# Phage terminase and a 64-residue minibinder: worked questions on substitutions

The target is a phage terminase from Gammaproteobacteria, possibly one domain of the full protein.

Target sequence: MPHKFKAYIAGFGSGKTWVGCGGICKGIWEHPSINQGYFAPTYPQIRDIFYPTVEEVAADWGLNVKINEGNKEVHFYYGRQYRGTTICRSMEKPQTIVGFKIGNALVDELDILPKEKARTAWRKIIARMRYKIDGLRNGIDVTTTPEGFKICLRAVC

Starting binder sequence, the first parent sequence: DIEKVMEKISKLLRKYLKEQKKKGKIKKYELTPDKEEIDITLKMPFDDDTYDILNEIMDIILDA

Here is the predicted structure of the unmutated complex.
Amino acid sequence: MPHKFKAYIAGFGSGKTWVGCGGICKGIWEHPSINQGYFAPTYPQIRDIFYPTVEEVAADWGLNVKINEGNKEVHFYYGRQYRGTTICRSMEKPQTIVGFKIGNALVDELDILPKEKARTAWRKIIARMRYKIDGLRNGIDVTTTPEGFKICLRAVC
Amino acid sequence: DIEKVMEKISKLLRKYLKEQKKKGKIKKYELTPDKEEIDITLKMPFDDDTYDILNEIMDIILDA
């Protein structure tokens, strides 16, 4: 039963959110029945950086997106066919990281948060990683600023 | 200095993962450091030890 976790620590503004959105779109094509998570320090980062970036990247992958700002969800479509959802939460409000399952996660700019808040958010994020489906790679990509490095973490059973 | 931080993190992670493998909590691990990237692959059961290990990995990264 292979379980892979990716931790991807990378600097924001060096194209790492763009690359992370490519990973999200790949997951939408490979596993449409599985929700994905996007986590950033604050909601304005989700609204102002993630939503425009994922819309642009999705177009490159042949996908359309509809952004539900009220639910903080990005819905992916191939034409009119629903493909999947990315659930978005801010890490400054880690109490909101409950009540859903995800198969993969992109965690942006984890190092901006105070360390204790980052630890709390991390614990809640990995607790949402509960999907076990054939061929699913449970991965977490993490980016940081301003140091600009990546950590990819994978767990394989 | 990114290279020094990455070297410190890689060294601490390698020490920690070696210990967990010796304890039998991890069957295999691969740690591939680069200038701006560390790729970690773990072969282990997906159980409560998985969460403890993932949390300690993050603590090492954050505290480095």
């Amino acid at each position: 039963m292979p379980h892979k976790f990716k931790a991807y620590i990378a600097g924001f503004g060096s194209g790492k959110t763009w690359v992370g959105c490519g990973g999200i779109c790949k997951g939408i094509w490979e596993h449409p029945s599985i929700n994905q998570g996007y986590f950033a320090p604050t909601y304005p980062q989700i609204r102002d950086i993630f939503y425009p970036t994922v819309e642009e990247v999705a177009a490159d992958w042949g996908l359309n997106v509809k952004i539900n700002e009220g639910n903080k969800e990005v819905h992916f479509y191939y034409g009119r066919q629903y493909r999947g959802t990315t659930i978005c939460r801010s890490m400054e409000k880690p109490q909101t990281i409950v009540g859903f399952k995800i198969g993969n996660a992109l965690v942006d700019e984890l190092d901006i948060l105070p360390k204790e808040k980052a630890r709390t958010a991390w614990r809640k994020i990995i607790a949402r990683m509960r999907y076990k489906i054939d061929g699913l790679r449970n991965g977490i990509d993490v980016t940081t600023t301003p140091e600009g490095f990546k950590i990819c973490l994978r767990a394989v059973c | 200095d990114i290279e020094k931080v990455m070297e410190k993190i890689s060294k601490l992670l390698r020490k920690y993962l070696k210990e967990q493998k010796k304890k039998g909590k991890i069957k295999k691990y691969e740690l591939t450091p680069d200038k701006e990237e560390i790729d970690i692959t773990l072969k282990m059961p997906f159980d409560d030890d998985t969460y403890d290990i993932l949390n300690e990995i993050m603590d090492i990264i954050l505290d480095a």

Nothing here was tested in the laboratory: the structures and the effects on binding are all computed predictions.

## 1. L42M

Binder L42 sits in the second strand, where its backbone hydrogen-bonds with the backbones of target R154 and V156. Does L42M give this binder better affinity for the target than the parent sequence has?

No, the predicted affinity is poorer, so the parent sequence stays as it was. M42 keeps both backbone hydrogen bonds and even packs against target L153. The loss may lie elsewhere: binder N55 no longer touches target R123, and binder I61 no longer touches target I151.

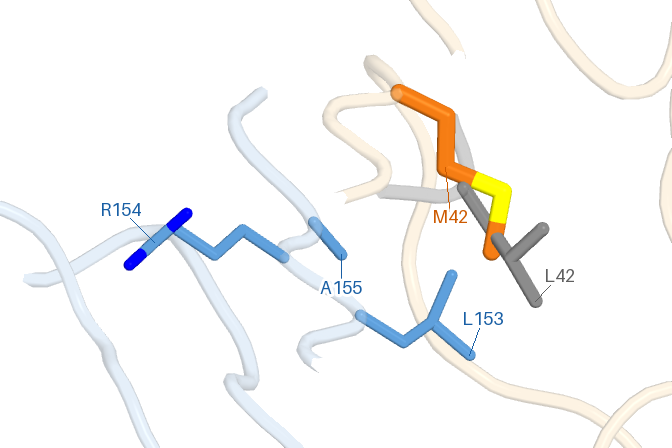
Close-up of L42M with target L153, R154 and A155; the old side chain is gray, the new one orange and the target's residues blue. Throughout, dashed lines are the polar contacts of just the one model drawn; the discussion ignores those that don't recur across predictions.

## 2. I38V + Y51N

Binder I38, in the second strand, pairs through its backbone with target K150 and C152 and packs on target I151. Binder Y51, in the second helix, packs on target I126. I'm curious, and would appreciate your insight, about whether I38V + Y51N leaves the target bound more firmly than the parent sequence does.

No, just as firmly, by the model's estimate, and the pair is not carried forward. V38 keeps every contact I38 had, and N51 still rests on I126. Valine is only slightly smaller than isoleucine and equally greasy, which probably explains why that position tolerates the change.

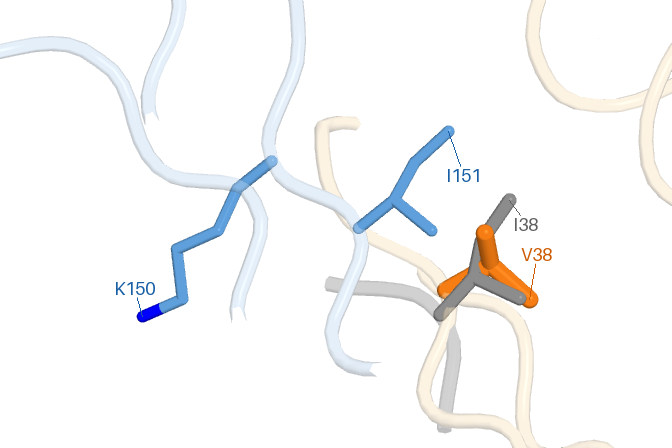
Close-up of I38V with target K150 and I151.

## 3. E36M + I38V + K43E + N55G

In the parent sequence, E36 pairs through its backbone with target K150, I38 does so with K150 and C152 while packing on I151, K43 lies against target V156, and N55 lies against target R123. After E36M + I38V + K43E + N55G, how well does this binder bind?

Probably less well than before. The model can no longer place the binder with confidence, so there are no new contacts to read. Glycine tends to loosen a helix, so N55G may contribute, but four substitutions arrived together and none can be singled out. The parent sequence stands.

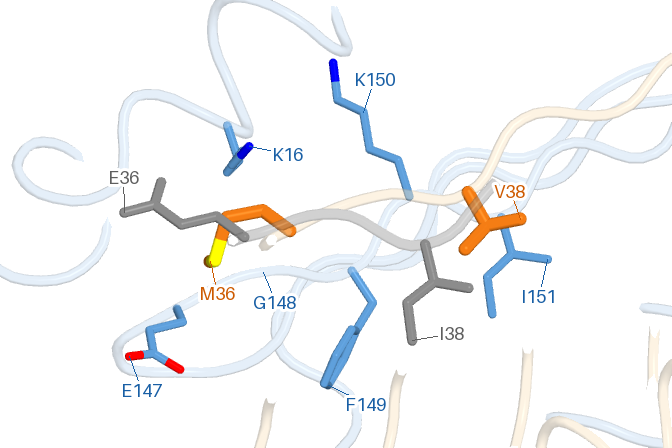
Close-up of I38V and E36M with target K16, E147, G148, F149, K150 and I151.

## 4. I40Y + N55V

Binder I40 is in the middle of the second strand. Its backbone pairs with target C152 and R154, and its side chain packs on target L153. N55 touches target R123 from the second helix. Does I40Y + N55V give this binder better affinity for the target than the parent sequence has?

No, the predicted affinity is far poorer, and the parent sequence is kept. The predicted placement is again unreliable. Tyrosine is much bulkier than isoleucine and carries a polar hydroxyl, so it may not fit beside L153, though N55V could share the blame.

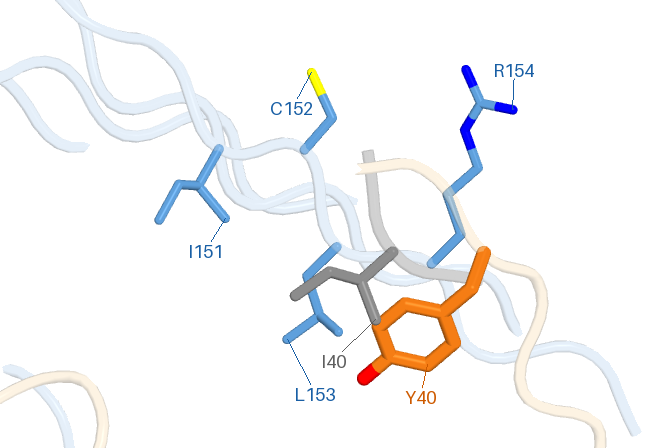
Close-up of I40Y, the variant laid onto the parent's pose, with target I151, C152, L153 and R154.

## 5. I40K

Here the same strand position changes alone, I40 having the contacts just described with target C152, L153 and R154. I'm curious, and would appreciate your insight, about whether I40K leaves the target bound more firmly than the parent sequence does.

No, less firmly, according to the prediction, and I40 remains. No trustworthy pose emerges. With a single substitution, the loss belongs to position 40 itself: a charged lysine is probably a poor replacement for a greasy side chain that rested on a leucine.

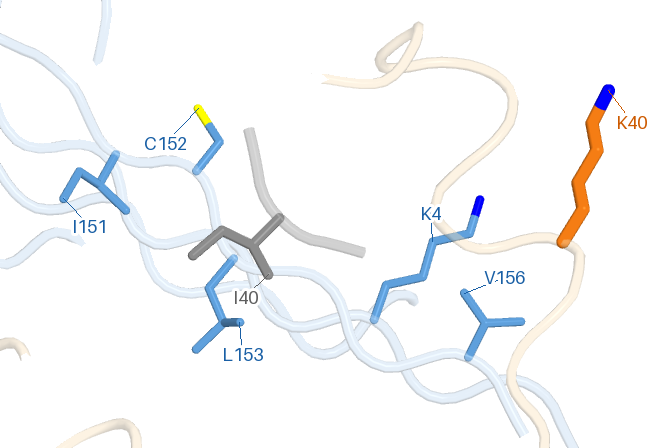
Close-up of I40K, the variant laid onto the parent's pose, with target K4, I151, C152, L153 and V156.

## 6. E37R

Binder E37 opens the second strand and packs on target K150. After E37R, how well does this binder bind?

Probably better than before, and R37 is carried forward into the parent sequence. The new arginine still packs on K150, yet it brings a positive charge close to another positive charge, which would ordinarily be unfavorable. The contacts therefore don't explain the predicted gain.

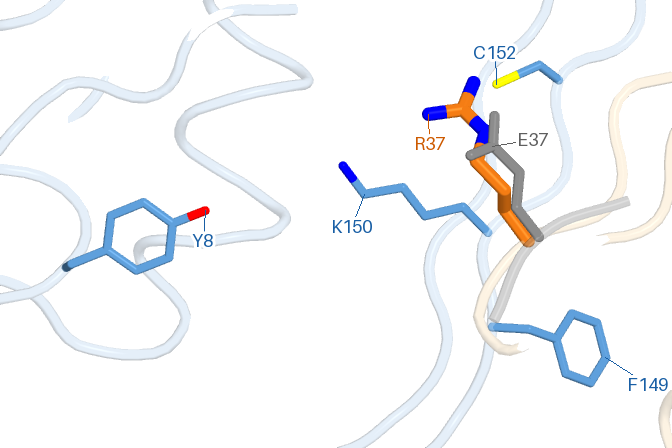
Close-up of E37R with target Y8, F149, K150 and C152.

## 7. N55G + D63N

Both positions are in the second helix. N55 packs on target R123, and D63 forms a salt bridge with target R119. Does N55G + D63N give this binder better affinity for the target than the parent sequence has?

No, poorer affinity is predicted, and the parent sequence is unchanged. The binder's pose shifts; G55 makes only slight contact with target R119 and W122, while N63 hydrogen-bonds to target K115. Asparagine has no charge to offer R119, so the lost salt bridge may matter, but the two substitutions cannot be separated.

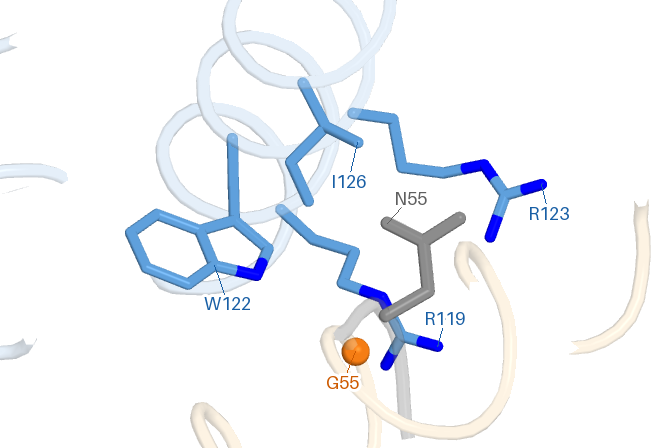
Close-up of N55G with target R119, W122, R123 and I126.

## 8. I40T + N55Y

I40 still packs on target L153 and pairs through its backbone with C152 and R154; N55 still touches target R123. I'm curious, and would appreciate your insight, about whether I40T + N55Y leaves the target bound more firmly than the parent sequence does.

No, much less firmly in the model's view, so neither substitution is kept. The binder has no dependable predicted placement. Threonine is smaller and more polar than isoleucine, which probably suits L153 poorly, but the effect of N55Y is unknown.

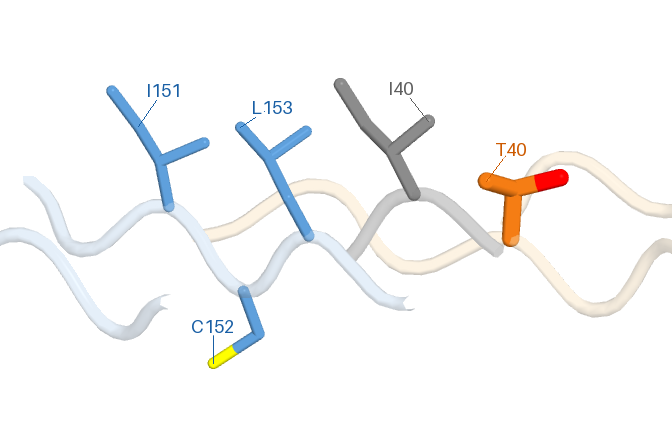
Close-up of I40T, the variant laid onto the parent's pose, with target I151, C152 and L153.

## 9. I38V + I61D

I38 pairs through its backbone with target K150 and C152. I61, in the second helix, packs its greasy side chain on target F149 and I151. After I38V + I61D, how well does this binder bind?

Probably less well than before, and the parent sequence stays. V38 keeps its backbone pairing, whereas D61 has no lasting contact with the target, and the pose shifts. A charged aspartate is a likely misfit where isoleucine met two hydrophobic residues, although the pair was tested only together.

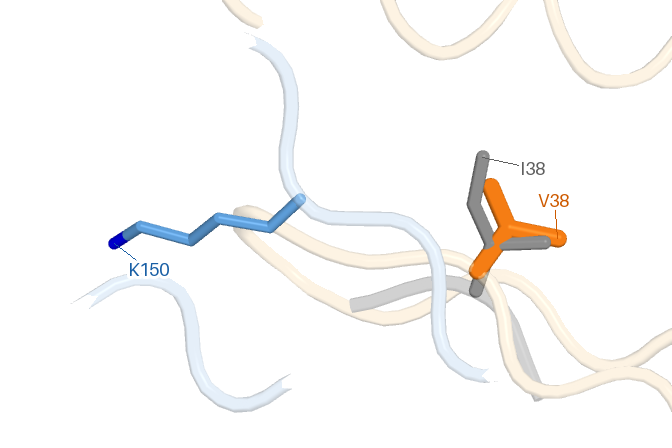
Close-up of I38V, the old binder laid onto the new pose, with target K150.

## 10. I2N + E36P + I40V + F46W

I2, in the first helix, packs on target E147. E36 pairs through its backbone with K150, I40 has its usual contacts with C152, L153 and R154, and F46, in a loop, packs on target M129 and K132. Does I2N + E36P + I40V + F46W give this binder better affinity for the target than the parent sequence has?

No, about equal affinity is predicted, and the set is dropped. N2 adds a side-chain hydrogen bond to the backbone of E147, and W46 reaches target N138 and A155 but leaves K132. P36 loses its backbone bond, while V40 keeps all of I40's contacts, plausibly because valine is similar in shape and greasiness. Gains and losses may simply offset.

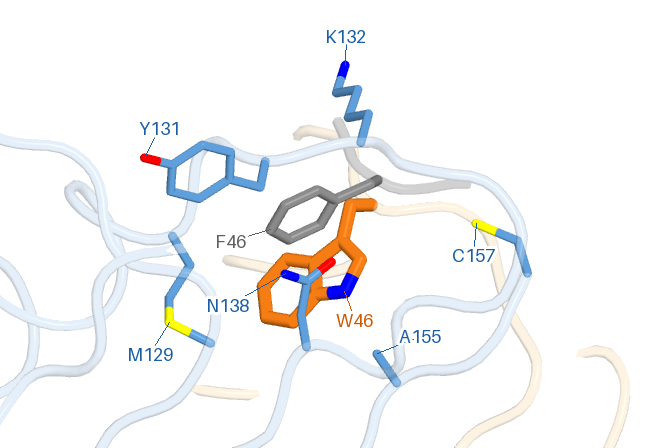
Close-up of F46W with target M129, Y131, K132, N138, A155 and C157.

## 11. V5R + E36D + T50F + L54A

V5 and T50 have no lasting contact with the target. E36 pairs through its backbone with K150. L54, in the second helix, packs on target I126 while its backbone hydrogen-bonds to W122. I'm curious, and would appreciate your insight, about whether V5R + E36D + T50F + L54A leaves the target bound more firmly than the parent sequence does.

Yes, more firmly, the model predicts, and all four join the parent sequence. D36 and A54 keep the old contacts, and R5 lightly meets target F149. F50 now packs on target A155; this new aromatic contact is a plausible source of the gain, but the four are not separated.

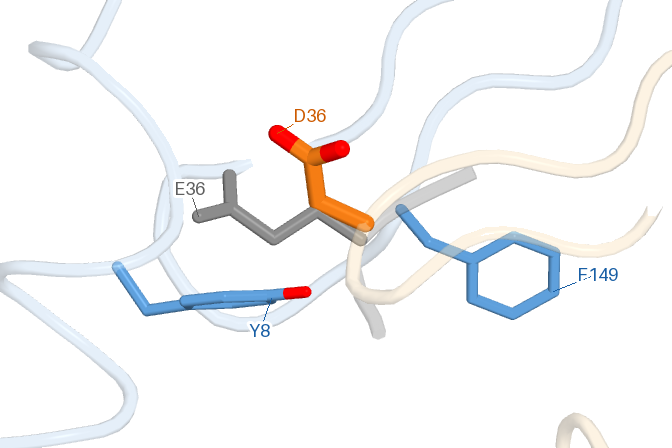
Close-up of E36D with target Y8 and F149.

## 12. T41F + M44L

T41, in the second strand, only grazes target R154. M44, near the strand's end, pairs through its backbone with V156. After T41F + M44L, how well does this binder bind?

Probably better than before, and both substitutions are carried forward. F41 packs on R154 and V156, and L44 keeps the backbone pairing. A large aromatic side chain can cover more of the target than threonine, which may account for the gain, though M44L came with it.

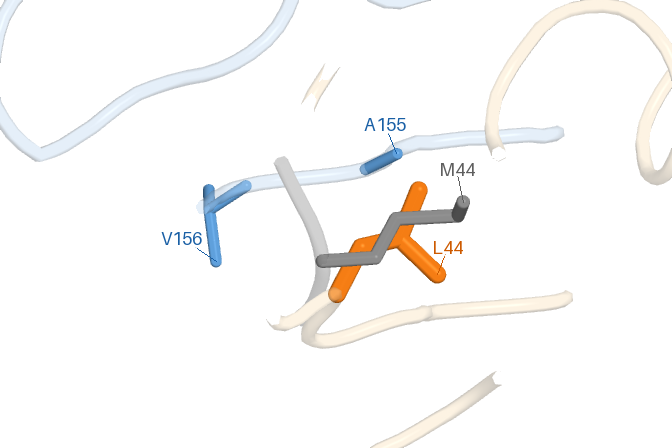
Close-up of M44L with target A155 and V156.

## 13. I2S + F50V

I2 now packs on target E147, G148 and F149, and F50 on target I126, M129 and A155. Does I2S + F50V give this binder better affinity for the target than the parent sequence has?

No, far poorer affinity is predicted, and the parent sequence is retained. S2 hydrogen-bonds through its side chain to the backbone of E147 but gives up its packing. V50 is left with a faint contact to A155. Valine is probably too small to replace phenylalanine here, though I2S may add to the loss.

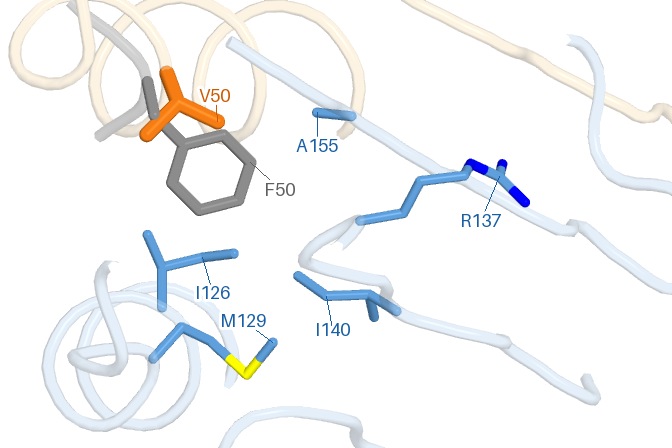
Close-up of F50V with target I126, M129, R137, I140 and A155.

## 14. I2M + K28E

I2 has the same three contacts, with target E147, G148 and F149. K28, in the first strand, has no lasting contact with the target. I'm curious, and would appreciate your insight, about whether I2M + K28E leaves the target bound more firmly than the parent sequence does.

No, just as firmly, as far as the model can tell, so the pair is not adopted. M2 still packs on G148 and F149, and E28 remains without contact. Methionine is also hydrophobic, which probably lets it stand in for isoleucine.

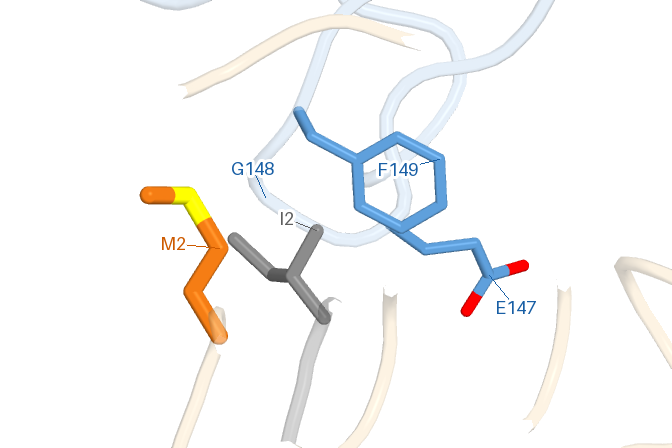
Close-up of I2M with target E147, G148 and F149.

## 15. D47N + A54L

D47, at the start of the second helix, forms a salt bridge with target K132 and also touches C157. A54 packs on target I126, with its backbone hydrogen-bonded to W122. After D47N + A54L, how well does this binder bind?

Probably less well than before, and the parent sequence holds. N47 loses its contacts. L54 adds packing on W122, but binder F50 comes away from I126 and A155. The bulkier leucine may disturb F50; the lost charge at position 47 is another candidate.

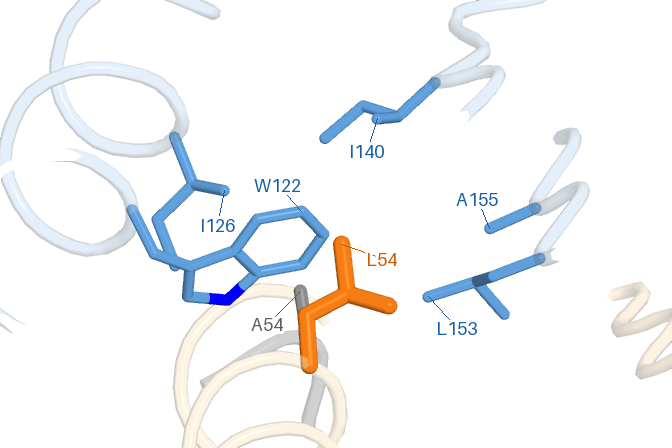
Close-up of A54L with target W122, I126, I140, L153 and A155.

## 16. F50T + Y51L

F50 packs on target I126, M129 and A155. Its neighbor Y51 packs on I126 and hydrogen-bonds through its side chain to the backbone of M129 and to R137. Does F50T + Y51L give this binder better affinity for the target than the parent sequence has?

No, the predicted affinity is far poorer, and neither is kept. T50 barely meets A155, and L51 keeps only I126. Threonine is much smaller than phenylalanine, and leucine cannot make tyrosine's side-chain hydrogen bonds; either loss, or both, may be responsible.

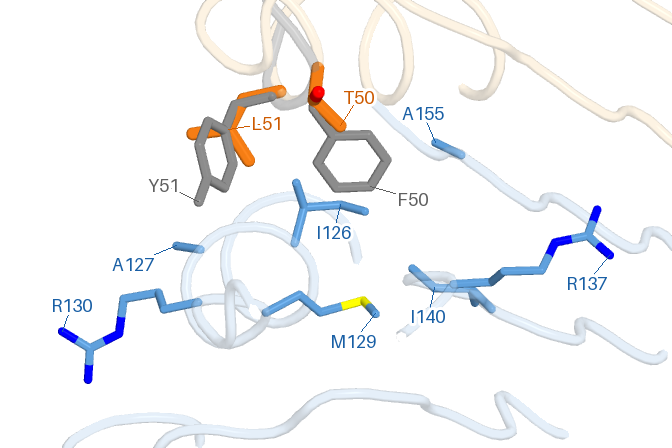
Close-up of Y51L and F50T with target I126, A127, M129, R130, R137, I140 and A155.

## 17. K43H

K43, in the second strand, packs on target V156. I'm curious, and would appreciate your insight, about whether K43H leaves the target bound more firmly than the parent sequence does.

No, just as firmly, on the model's reckoning, and K43 stays. H43 still packs on V156 and also touches C157. The retained contact probably explains why so little changes.

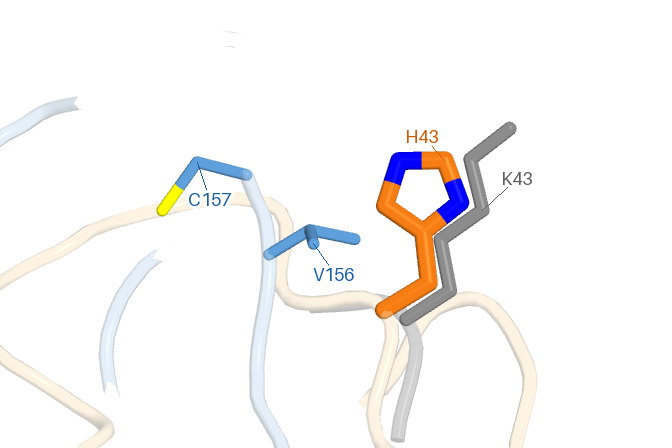
Close-up of K43H with target V156 and C157.

## 18. P45A + D47P

P45, in a loop, has no lasting contact with the target. D47 has its salt bridge with target K132 and packs on K132 and C157. After P45A + D47P, how well does this binder bind?

Probably better than before, and both are carried forward. A45 still touches nothing, and P47 keeps only C157, losing the salt bridge. The listed contacts don't account for the gain, nor do they show which substitution matters.

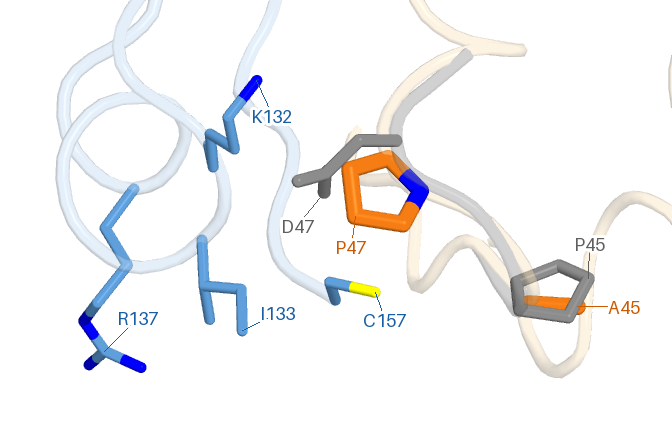
Close-up of D47P and P45A with target K132, I133, R137 and C157.

This last design is the overall best, and it is predicted to bind far better than the starting one.

Final binder sequence: DIEKRMEKISKLLRKYLKEQKKKGKIKKYELTPDKDRIDIFLKLAFPDDFYDIANEIMDIILDA

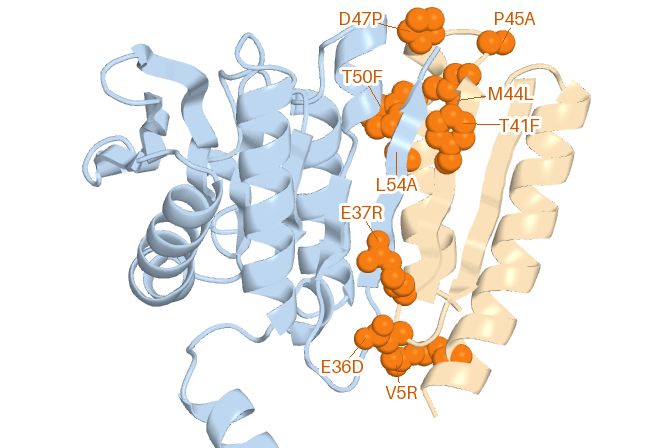
The whole final complex, with the target pale blue, the binder pale orange and the side chains that differ from the start shown as orange spheres.

## What this target wants from a binder

The predictions favor a binder strand, residues 36 to 44, that pairs by backbone with target K150 to V156. Position 40 is its most demanding site: isoleucine or valine suits L153, lysine alone costs affinity, and tyrosine and threonine appear only in badly losing pairs. Position 38 accepts valine. Arginine helps at 37, for reasons the contacts leave open, and an aromatic at 41 probably helps.

In the second helix, a large aromatic at 50 looks valuable against I126, M129 and A155; valine and threonine there both came with large predicted losses, each alongside another substitution. A small residue at 54 seems to suit that arrangement. Tyrosine at 51 adds hydrogen bonds, but its separate worth is unproven. Position 61 probably needs a hydrophobic residue near F149 and I151, while acidic residues at 59 and 63 match the positive charge of R119. Asparagine at 55 is the cautious choice, since every replacement came in a losing combination.

What to avoid, then, is polar or charged side chains facing L153, F149 or I151, and small ones at 50. The salt bridge from position 47 to K132 appears dispensable, because the best predicted design lacks it.